# Mutations in an antibody Fv directed at a LytTR-type domain

The site on the HTH LytTR-type domain-containing protein of Ligilactobacillus saerimneri posed a mixed chemical problem: a strand offered backbone hydrogen bonds, while hydrophobic and charged side chains lay close together along it and on a nearby helix.

Target sequence: MHVSFEPDTNLGPGEISIAVRAAEQTPAITALIHDIHRLVGKSRTVLPVRTNDRVLMLKYQNIILIEVNREVLTITTTDQTITTRGHLHQIVQELGPTFVQVSRYAILNLDHLQALEAGFSGAMVARLSANHRTTVSRRYLKQLEQRLGI

Starting Fv: VH: QVQLQESGPGLVKPSETLSVTCTVSGGSISSDDYTWGWIRQPPGKGLEWIGSIINGRRTFYNPSLKSRVTISVDTSKNQFSLKLSSVTAADTAVYYCARNRNGKIRGVEIILPGHFDHWGQGTLVTVSS VL: DIQMTQSPSTLSASVGDSVTITCRASQSGFYWKAWYQQKPGKAPKLLIYKASKLASGVPSRFSGSGSGTEFTLTISSLQPDDFATYYCQQSSYDGLTFGQGTKLEIK

Predicted structure:
């Protein structure tokens, strides 16, 4: 992969243009373009979570783990655990680049990942801050490895 | 400088339980930095990993041996032990204990059976009537 | 199950030669690709860990490389002390597996 800076006097102040050149637009290239849009767009540092009586603004740095059970999201932070209704695939769109889905039921924050241990039947166990733990299923392990640069 | 020494019975009868103990000196087996393993080598043959104990607590076993293997720790004696039940002549081997230093990748500790940087001298256990 | 195939099984070479031993796995291990040297009556000695890093006290004529399912040990400028049996090793999620060994013999 080759990345370069090219000045362009036709662009206005603060404008950038990014071109992805490849032989064809594969699903991997489409995913890359999506990631570039997120990085260059507005920088988010909080996750708004609607509860019955208010909207909580959770700092990404404080979020350790997000889990789902029967459309109930459990968000574990450094200070507390919050529950709300929702779907994992929707909340992943509201999260930053340090969050990675590790199973059908869980998203973890890489900034809180402390260890990976062998689990049962080819699964791994992720140990997180404050001794929280979640299973990394075999199907999702490749994604986690890529984010760690393994 | 850590040193590992195996001790065992030398001879075990078929169908009995093989027991080998590794004594560690110059370091602590309860350290979170290390994983401790058992490897065997039948005479004239290659190496086979039997199992490991991680941080003095969690065990991983070779799936082919799992039903017959127990690895345990005695922290007061700084020892870890292997028990292999229902032995046959195929279990005749030199038994090694060994140490693996747990590693990190980008600040994440990776706790798997790994590379063994220190080995005992090995002890031969023969299974024979 | 991961199957490990080490080739060649026996290798004859002269002092001063360069040799390469190859290890192939049926699927990729996670982190630990390692090479060991073993002499008769002795315990194995770690040479290479993490596919390419030299263990402490190992001469620089030993080198390792490879990724995915194939990795190699290269010994340049063979010395008399290098004639031994060599084992590769790869970790998987279910534990670790050794190759069957390569005996390096003096020609």
């Amino acid at each position: 992969m080759h990345v370069s800076f090219e000045p362009d006097t036709n662009l206005g102040p603060g404008e950038i243009s990014i071109a992805v050149r490849a032989a064809e637009q594969t699903p991997a290239i489409t995913a890359l373009i999506h990631d570039i849009h997120r990085l260059v767009g507005k920088s988010r540092t909080v996750l708004p979570v609607r509860t019955n009586d208010r909207v909580l603004m959770l700092k990404y740095q404080n979020i350790i783990l997000i889990e789902v059970n029967r459309e109930v999201l459990t968000i574990t932070t450094t200070d507390q655990t919050i529950t709300t209704r929702g779907h994992l695939h929707q909340i992943v769109q509201e999260l930053g680049p340090t969050f990675v889905q590790v199973s059908r039921y869980a998203i973890l924050n890489l900034d809180h990942l402390q260890a990976l241990e062998a689990g049962f039947s080819g699964a791994m166990v992720a140990r997180l801050s404050a001794n929280h733990r979640t299973t990394v299923s075999r199907r999702y392990l490749k994604q986690l490895e890529q984010r760690l640069g393994i | 400088q850590v040193q590992l020494q195996e001790s065992g019975p030398g001879l075990v009868k078929p169908s009995e339980t093989l027991s080998v103990t590794c004594t560690v000196s110059g370091g602590s087996i309860s350290s979170d930095d290390y994983t401790w393993g058992w490897i065997r080598q039948p005479p004239g043959k290659g190496l086979e990993w039997i199992g490991s104990i991680i941080n003095g607590r969690r065990t991983f076993y070779n799936p082919s041996l799992k039903s017959r293997v127990t690895i345990s720790v005695d922290t007061s004696k700084n020892q870890f032990s292997l028990k292999l039940s229902s032995v046959t002549a195929a279990d005749t081997a030199v038994y090694y204990c060994a140490r693996n230093r747990n590693g990190k990748i980008r600040g994440v500790e990776i706790i798997l059976p790994g590379h063994f940087d220190h080995w005992g001298q090995g002890t031969l256990v023969t299974v024979s009537s | 199950d991961i199957q490990m195939t080490q080739s060649p099984s026996t290798l004859s070479a002269s002092v001063g030669d360069s040799v390469t031993i190859t290890c192939r796995a049926s699927q990729s291990g996670f982190y630990w690709k390692a090479w060991y040297q073993q002499k008769p009556g002795k315990a194995p000695k770690l040479l290479i860990y993490k596919a390419s890093k030299l263990a402490s006290g190992v001469p620089s004529r030993f080198s390792g490389s490879g990724s995915g399912t194939e990795f190699t040990l290269t010994i340049s400028s063979l010395q008399p002390d290098d004639f031994a049996t060599y084992y590769c090793q790869q970790s998987s999620y279910d534990g670790l597996t050794f190759g069957q060994g390569t005996k390096l013999e003096i020609k």

All structures and outcomes were computed, and none was measured experimentally. Binder residues are marked HC (heavy chain) or LC (light chain) and numbered sequentially along each chain. The starting Fv, whose HC CDR3 ran along the target strand, served as the first lead.

## Trial 1: HC Glu109Leu + LC Asp94Thr

Adopting these mutations improved predicted binding, and the variant became the current lead. HC Leu109 kept the backbone hydrogen bonds to target Gln114 and Leu116 and the packing against Ala115. The glutamate's salt bridge to target Arg127 disappeared, but HC Asp32 formed one instead. LC residue 94, in CDR3, still only grazed the target. The pair may have spared the cost of desolvating dispensable carboxylates.

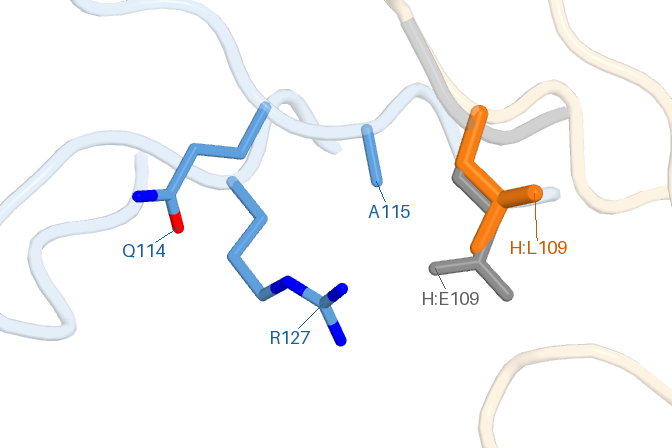
HC Glu109Leu is shown with the old side chain gray, the new one orange, and target Gln114, Ala115 and Arg127 blue. These views use one predicted model apiece and draw its polar contacts as dashes; the discussion ignores those that don't recur across predictions.

## Trial 2: HC Leu109Ile + LC Ser92Arg

This pair was flagged as probably binding far more loosely than the current lead. HC Leu109 had paired with the target strand, whereas LC Ser92, in CDR3, had made no stable contact. The variant could not be placed reliably, so contacts did not explain the loss.

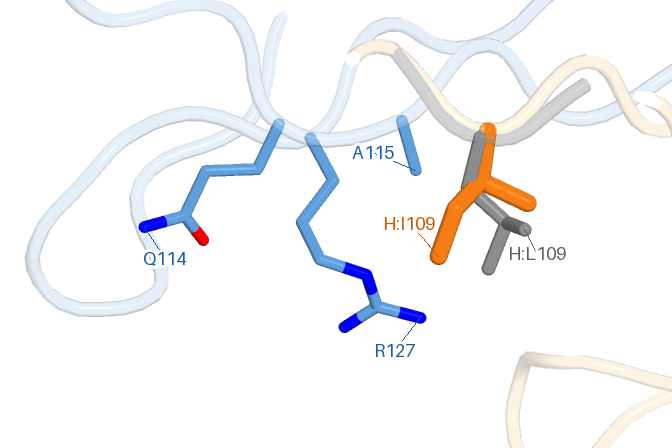
HC Leu109Ile is shown beside target Gln114, Ala115 and Arg127.

## Trial 3: HC Arg106Tyr + HC Ile110Glu + LC Tyr93Pro

Predicted target engagement was greatly reduced, and no dependable complex emerged. HC Arg106 had hydrogen-bonded to the backbone of target Leu148, HC Ile110 had rested on target Leu116, and LC Tyr93 had covered target Gly122, Met124 and Leu141. A carboxylate facing leucine and the loss of an aromatic ring were both plausible liabilities.

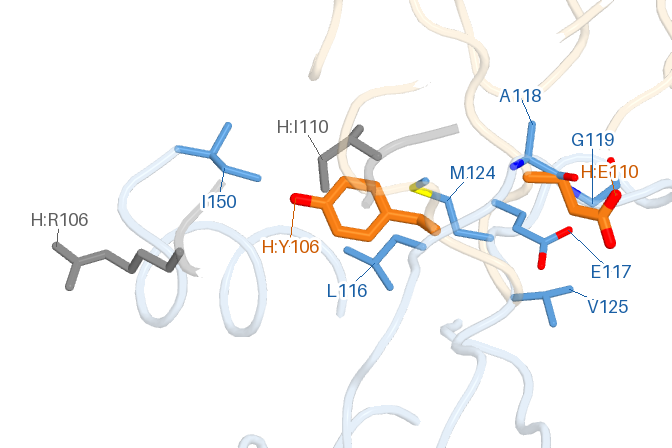
HC Arg106Tyr + HC Ile110Glu are overlaid on the earlier pose, near target Leu116, Met124 and Ile150.

## Trial 4: HC Thr59Ile + HC Ile110Tyr

Taking on these mutations weakened predicted binding. HC residue 59, in CDR2, made no persistent contact in either form. HC Tyr110 retained the contact with target Leu116 and also reached Ile150. The added contact did not account for the decline, although the larger, more polar ring may have fitted this aliphatic patch poorly.

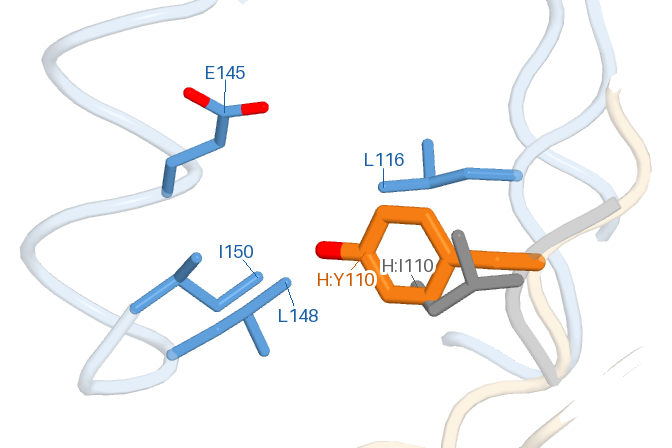
HC Ile110Tyr is shown with target Leu116, Glu145, Leu148 and Ile150.

## Trial 5: HC Asp32Leu + HC Arg58Leu + HC Gly107Pro

The model marked this variant as probably much looser than the current lead and found no reliable pose. The leucines could not reproduce the salt bridges from HC Asp32 to target Arg127 and from HC Arg58 to target Glu117. Proline may also have constrained HC CDR3 where glycine had brushed target Gln114.

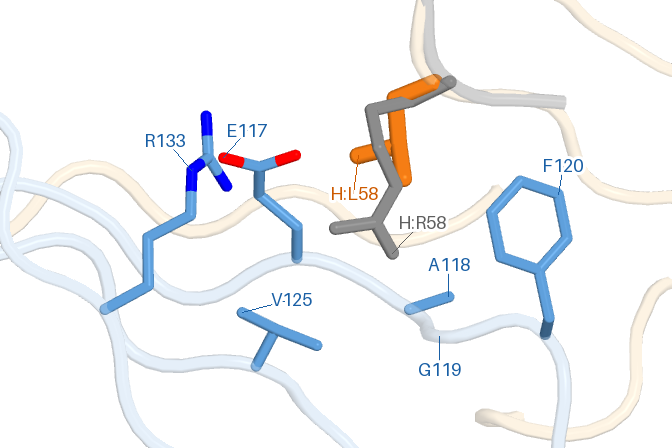
HC Arg58Leu is overlaid on the earlier pose, near target Glu117, Phe120 and Arg133.

## Trial 6: HC Arg106Val + HC Gly107Lys

Computed engagement fell sharply, leaving the binding geometry uncertain. Valine may have been too short to replace HC Arg106 against target Leu148, or the loop may have needed the flexibility of HC Gly107.

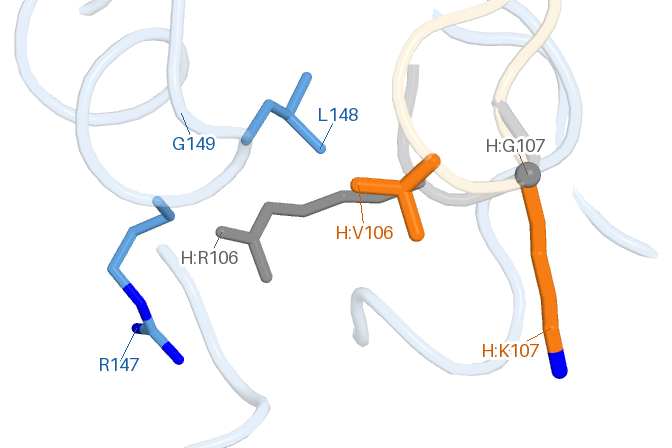
HC Arg106Val + HC Gly107Lys are shown near target Arg147, Leu148 and Gly149.

## Trial 7: HC Phe60Met + HC Arg106Tyr + HC Val108His

Introducing this set caused a large predicted loss of binding, with no trustworthy pose. HC Phe60 had contacted target Ala118, HC Arg106 target Leu148, and HC Val108 target Leu113 and Ala115. Polar histidine may have suited that last patch badly, but its effect was not isolated.

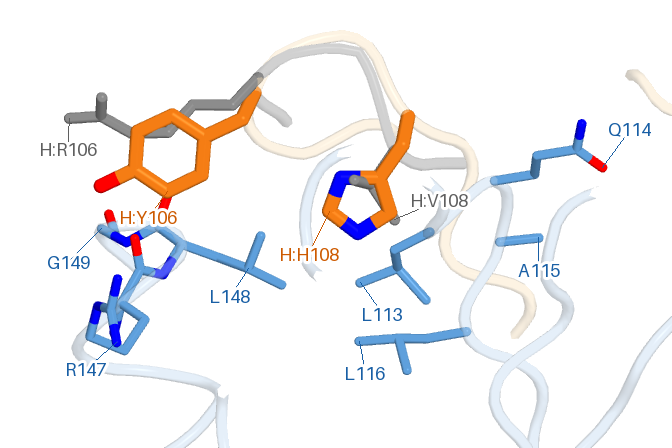
HC Val108His + HC Arg106Tyr are overlaid on the earlier pose, near target Leu113, Ala115 and Leu148.

## Trial 8: HC Gly107Leu + LC Phe30Trp + LC Tyr93Phe

This combination was predicted to bind more loosely than the current lead. HC Leu107, like glycine, only skimmed target Gln114. LC Trp30, in CDR1, kept the contact with target Ile150 but lost Glu145. LC Phe93 stayed on target Met124 while exchanging Gly122 and Leu141 for Leu116, Glu117 and Ala118. Reduced contact with the helix may have contributed.

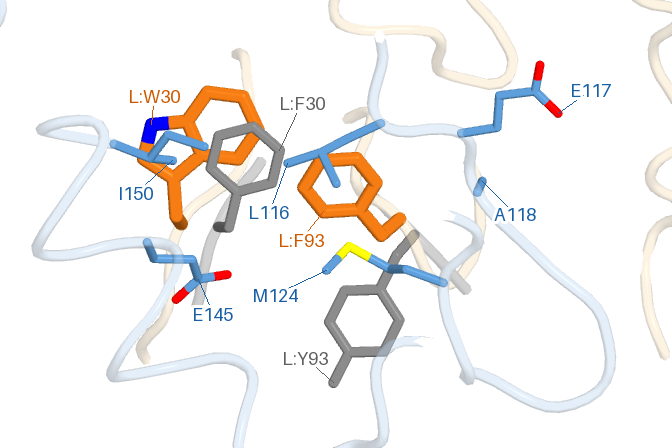
LC Tyr93Phe + LC Phe30Trp are shown near target Met124, Glu145 and Ile150, with the old binder overlaid on the new pose.

## Trial 9: HC Phe60Leu + LC Trp32Lys + LC Ser92Asp

Predicted engagement improved, and all three mutations passed into the current lead. HC Leu60 preserved the CDR2 packing against target Ala118, and LC residue 92 still made no stable contact. LC Lys32 formed a salt bridge with target Glu145, where tryptophan had had no steady partner.

LC Tyr93 also gained a hydrogen bond to target Glu145, and LC Tyr31 replaced LC Phe30 against target Ile150, although HC Ile111 lost its backbone bond to target Ala118. The polar network around the glutamate was a plausible, though unisolated, source of the gain.

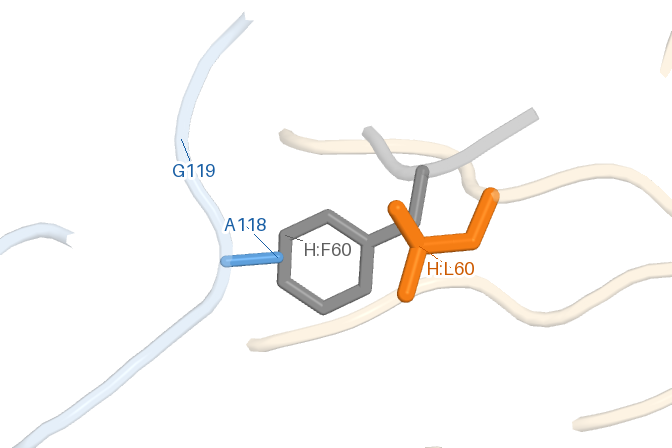
HC Phe60Leu is shown beside target Ala118 and Gly119.

## Trial 10: HC Arg58Tyr + HC Arg106Met + HC Ile111Val

With these mutations, the binder was expected to lose much affinity, and it could not be positioned confidently. In the current lead, HC Arg58 hydrogen-bonded to the backbone of target Gly119 and lay against Phe120, HC Arg106 touched target Leu148, and HC Ile111 packed against target Glu117. Disturbing any of these could have mattered.

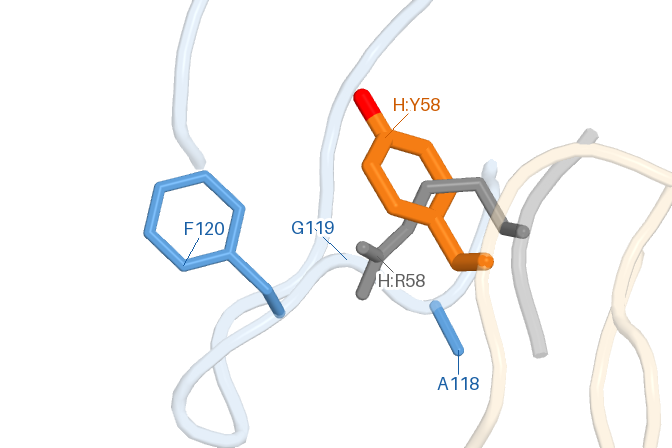
HC Arg58Tyr is shown with target Ala118, Gly119 and Phe120.

## Trial 11: HC Asn100Val + LC Phe30Asp

This pair was computed to be essentially indistinguishable from the current lead and was not retained. Neither position, in HC CDR3 or LC CDR1, held a steady target contact before or after, which probably explained the tolerance. HC Arg106 lost its packing against target Leu148 without evident cost.

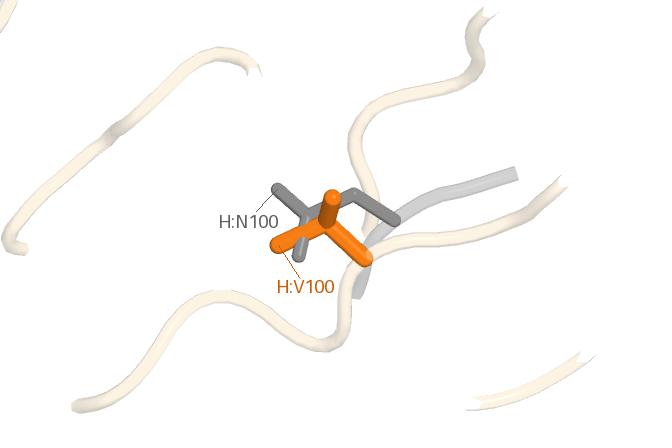
HC Asn100Val is shown with no target residue close enough to be drawn.

## Trial 12: HC Asn55Thr + HC Pro113Ala + LC Tyr31Ser

Modelled engagement was far below that of the current lead. HC Thr55 preserved the CDR2 hydrogen bond to target Glu117, and HC residue 113 remained without stable contact. LC Ser31 lost the tyrosine's hydrogen bond to target Glu145 and its packing against Ile150, and the LC Lys32 salt bridge also vanished. Serine probably lacked the necessary reach, although removing proline could also have loosened HC CDR3.

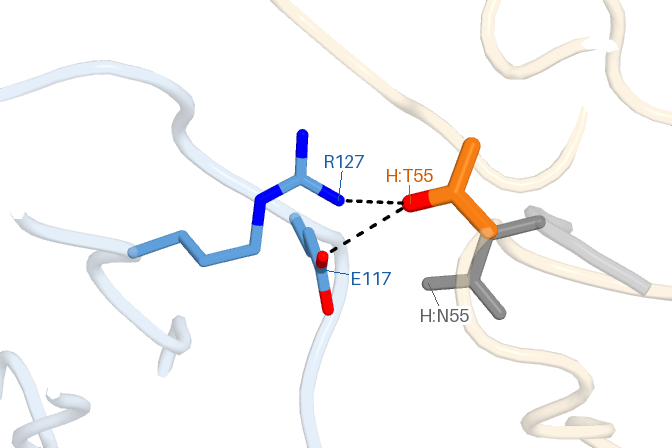
HC Asn55Thr is shown near target Glu117 and Arg127.

## Trial 13: HC Ile54Leu + LC Phe30Asp

Adopting this pair reduced predicted binding. HC Leu54, in CDR2, packed against target Ala118, which isoleucine had only grazed, while LC residue 30 stayed disengaged. The tolerance of LC Phe30Asp in trial 11 pointed tentatively to the leucine, but the contacts offered no clear cause.

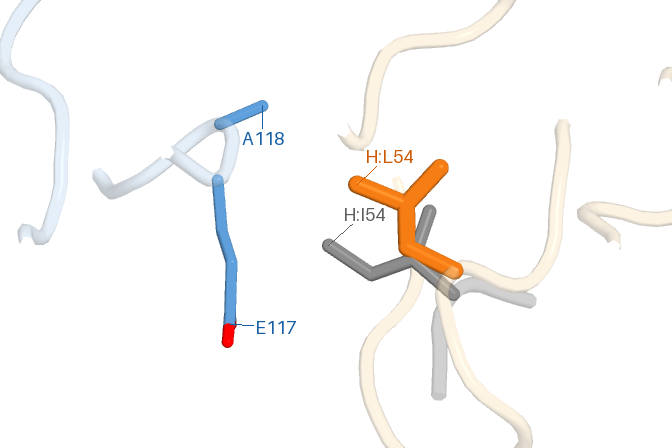
HC Ile54Leu is shown beside target Glu117 and Ala118.

## Trial 14: HC Asn55Pro + HC Arg58Asn + HC Ile105Val

The prediction flagged this set as much looser than the current lead. HC Pro55 lost the hydrogen bond to target Glu117, and the shorter HC Asn58 lost target Gly119 and scarcely reached Phe120. The bonds from LC Lys32 and LC Tyr93 to target Glu145 also disappeared. HC Val105 touched target Leu148 as well as Ile150, but such gains apparently could not compensate.

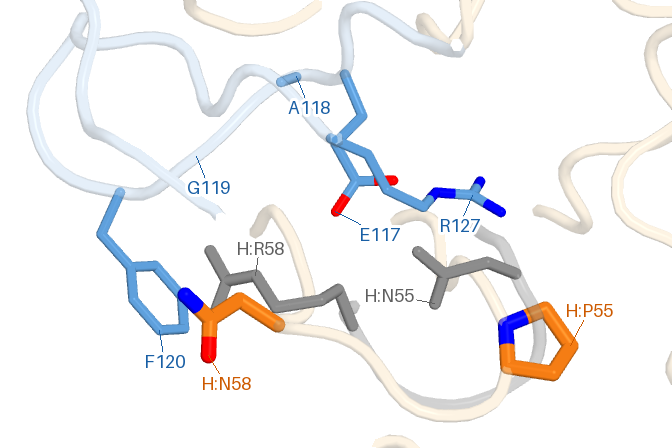
HC Arg58Asn + HC Asn55Pro are shown with target Glu117, Gly119 and Phe120.

## Trial 15: HC Leu109Met + HC Ile110Val

Predicted engagement was reduced relative to the current lead. HC Met109 reproduced leucine's backbone bonds and its contact with target Ala115. HC Val110, one carbon smaller than isoleucine, now only brushed target Leu116 and Ile150, suggesting that this patch was underfilled.

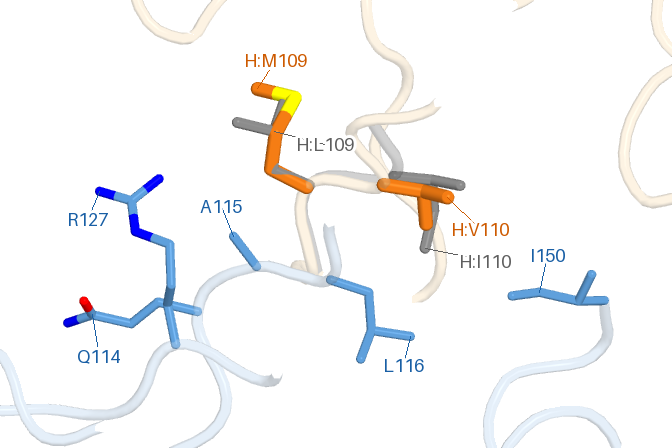
HC Leu109Met + HC Ile110Val are shown near target Ala115, Leu116 and Ile150.

## Trial 16: HC Leu60Ile + HC Leu109Glu + LC Tyr93Phe

Taking on these mutations produced a large predicted loss of binding, and the pose shifted. HC Ile60 still contacted target Ala118. HC Glu109 recovered its salt bridge to target Arg127, but HC Asp32 lost its own, and HC Asn55 released target Glu117. LC Phe93 stayed on target Met124 and Leu141 but lacked the hydroxyl that had bonded to Glu145, and the LC Lys32 salt bridge was lost too. These polar losses probably outweighed the gains.

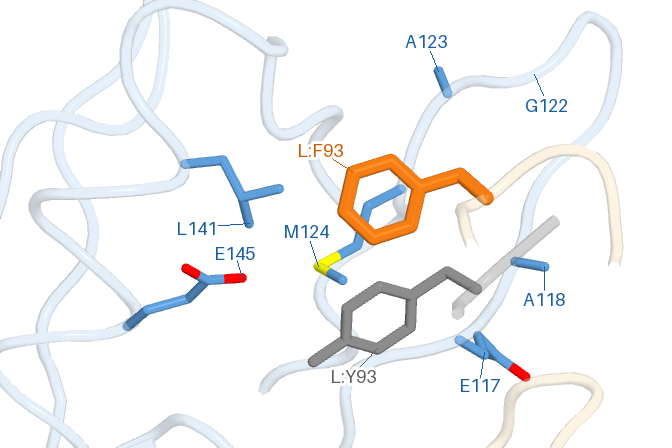
LC Tyr93Phe is shown with target Ala123, Met124, Leu141 and Glu145.

## The final design and the preferences of the site

The best design came from trial 9 and carried HC Phe60Leu + HC Glu109Leu + LC Trp32Lys + LC Ser92Asp + LC Asp94Thr. It was predicted to bind far better than the starting Fv, with moderate confidence in the modelled interface.

Final Fv: VH: QVQLQESGPGLVKPSETLSVTCTVSGGSISSDDYTWGWIRQPPGKGLEWIGSIINGRRTLYNPSLKSRVTISVDTSKNQFSLKLSSVTAADTAVYYCARNRNGKIRGVLIILPGHFDHWGQGTLVTVSS VL: DIQMTQSPSTLSASVGDSVTITCRASQSGFYKKAWYQQKPGKAPKLLIYKASKLASGVPSRFSGSGSGTEFTLTISSLQPDDFATYYCQQSDYTGLTFGQGTKLEIK

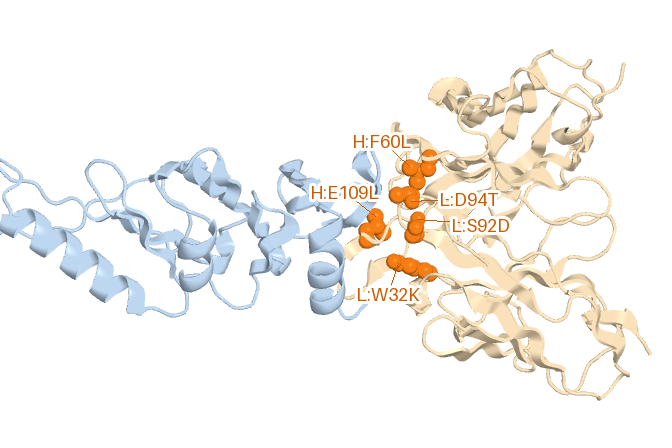
The final complex is shown with the target pale blue, the binder pale orange, and side chains differing from the start as orange spheres.

The predictions favored an HC CDR3 that paired its backbone with target Gln114 and Leu116 and presented aliphatic side chains: HC Val108 and HC Leu109 at target Ala115, HC Ile110 at target Leu116, and HC Ile111 at target Glu117. Around this core they favored polar partners for the target's charges, with HC Asp32 at Arg127, HC Asn55 at Glu117, and LC Tyr31, LC Lys32 and LC Tyr93 at Glu145. The tyrosines also supplied hydrophobic packing, and the long HC Arg58 reached target Gly119 and Phe120.

The predictions disfavored variants that replaced HC Arg58, HC Arg106 or HC Gly107, made HC Ile110 smaller, aromatic or charged, or removed either of those LC tyrosines. Because mutations were always combined, these preferences remained inferences about individual positions. Overall, extra packing was not enough to improve predicted binding when the polar network around target Glu145 was broken.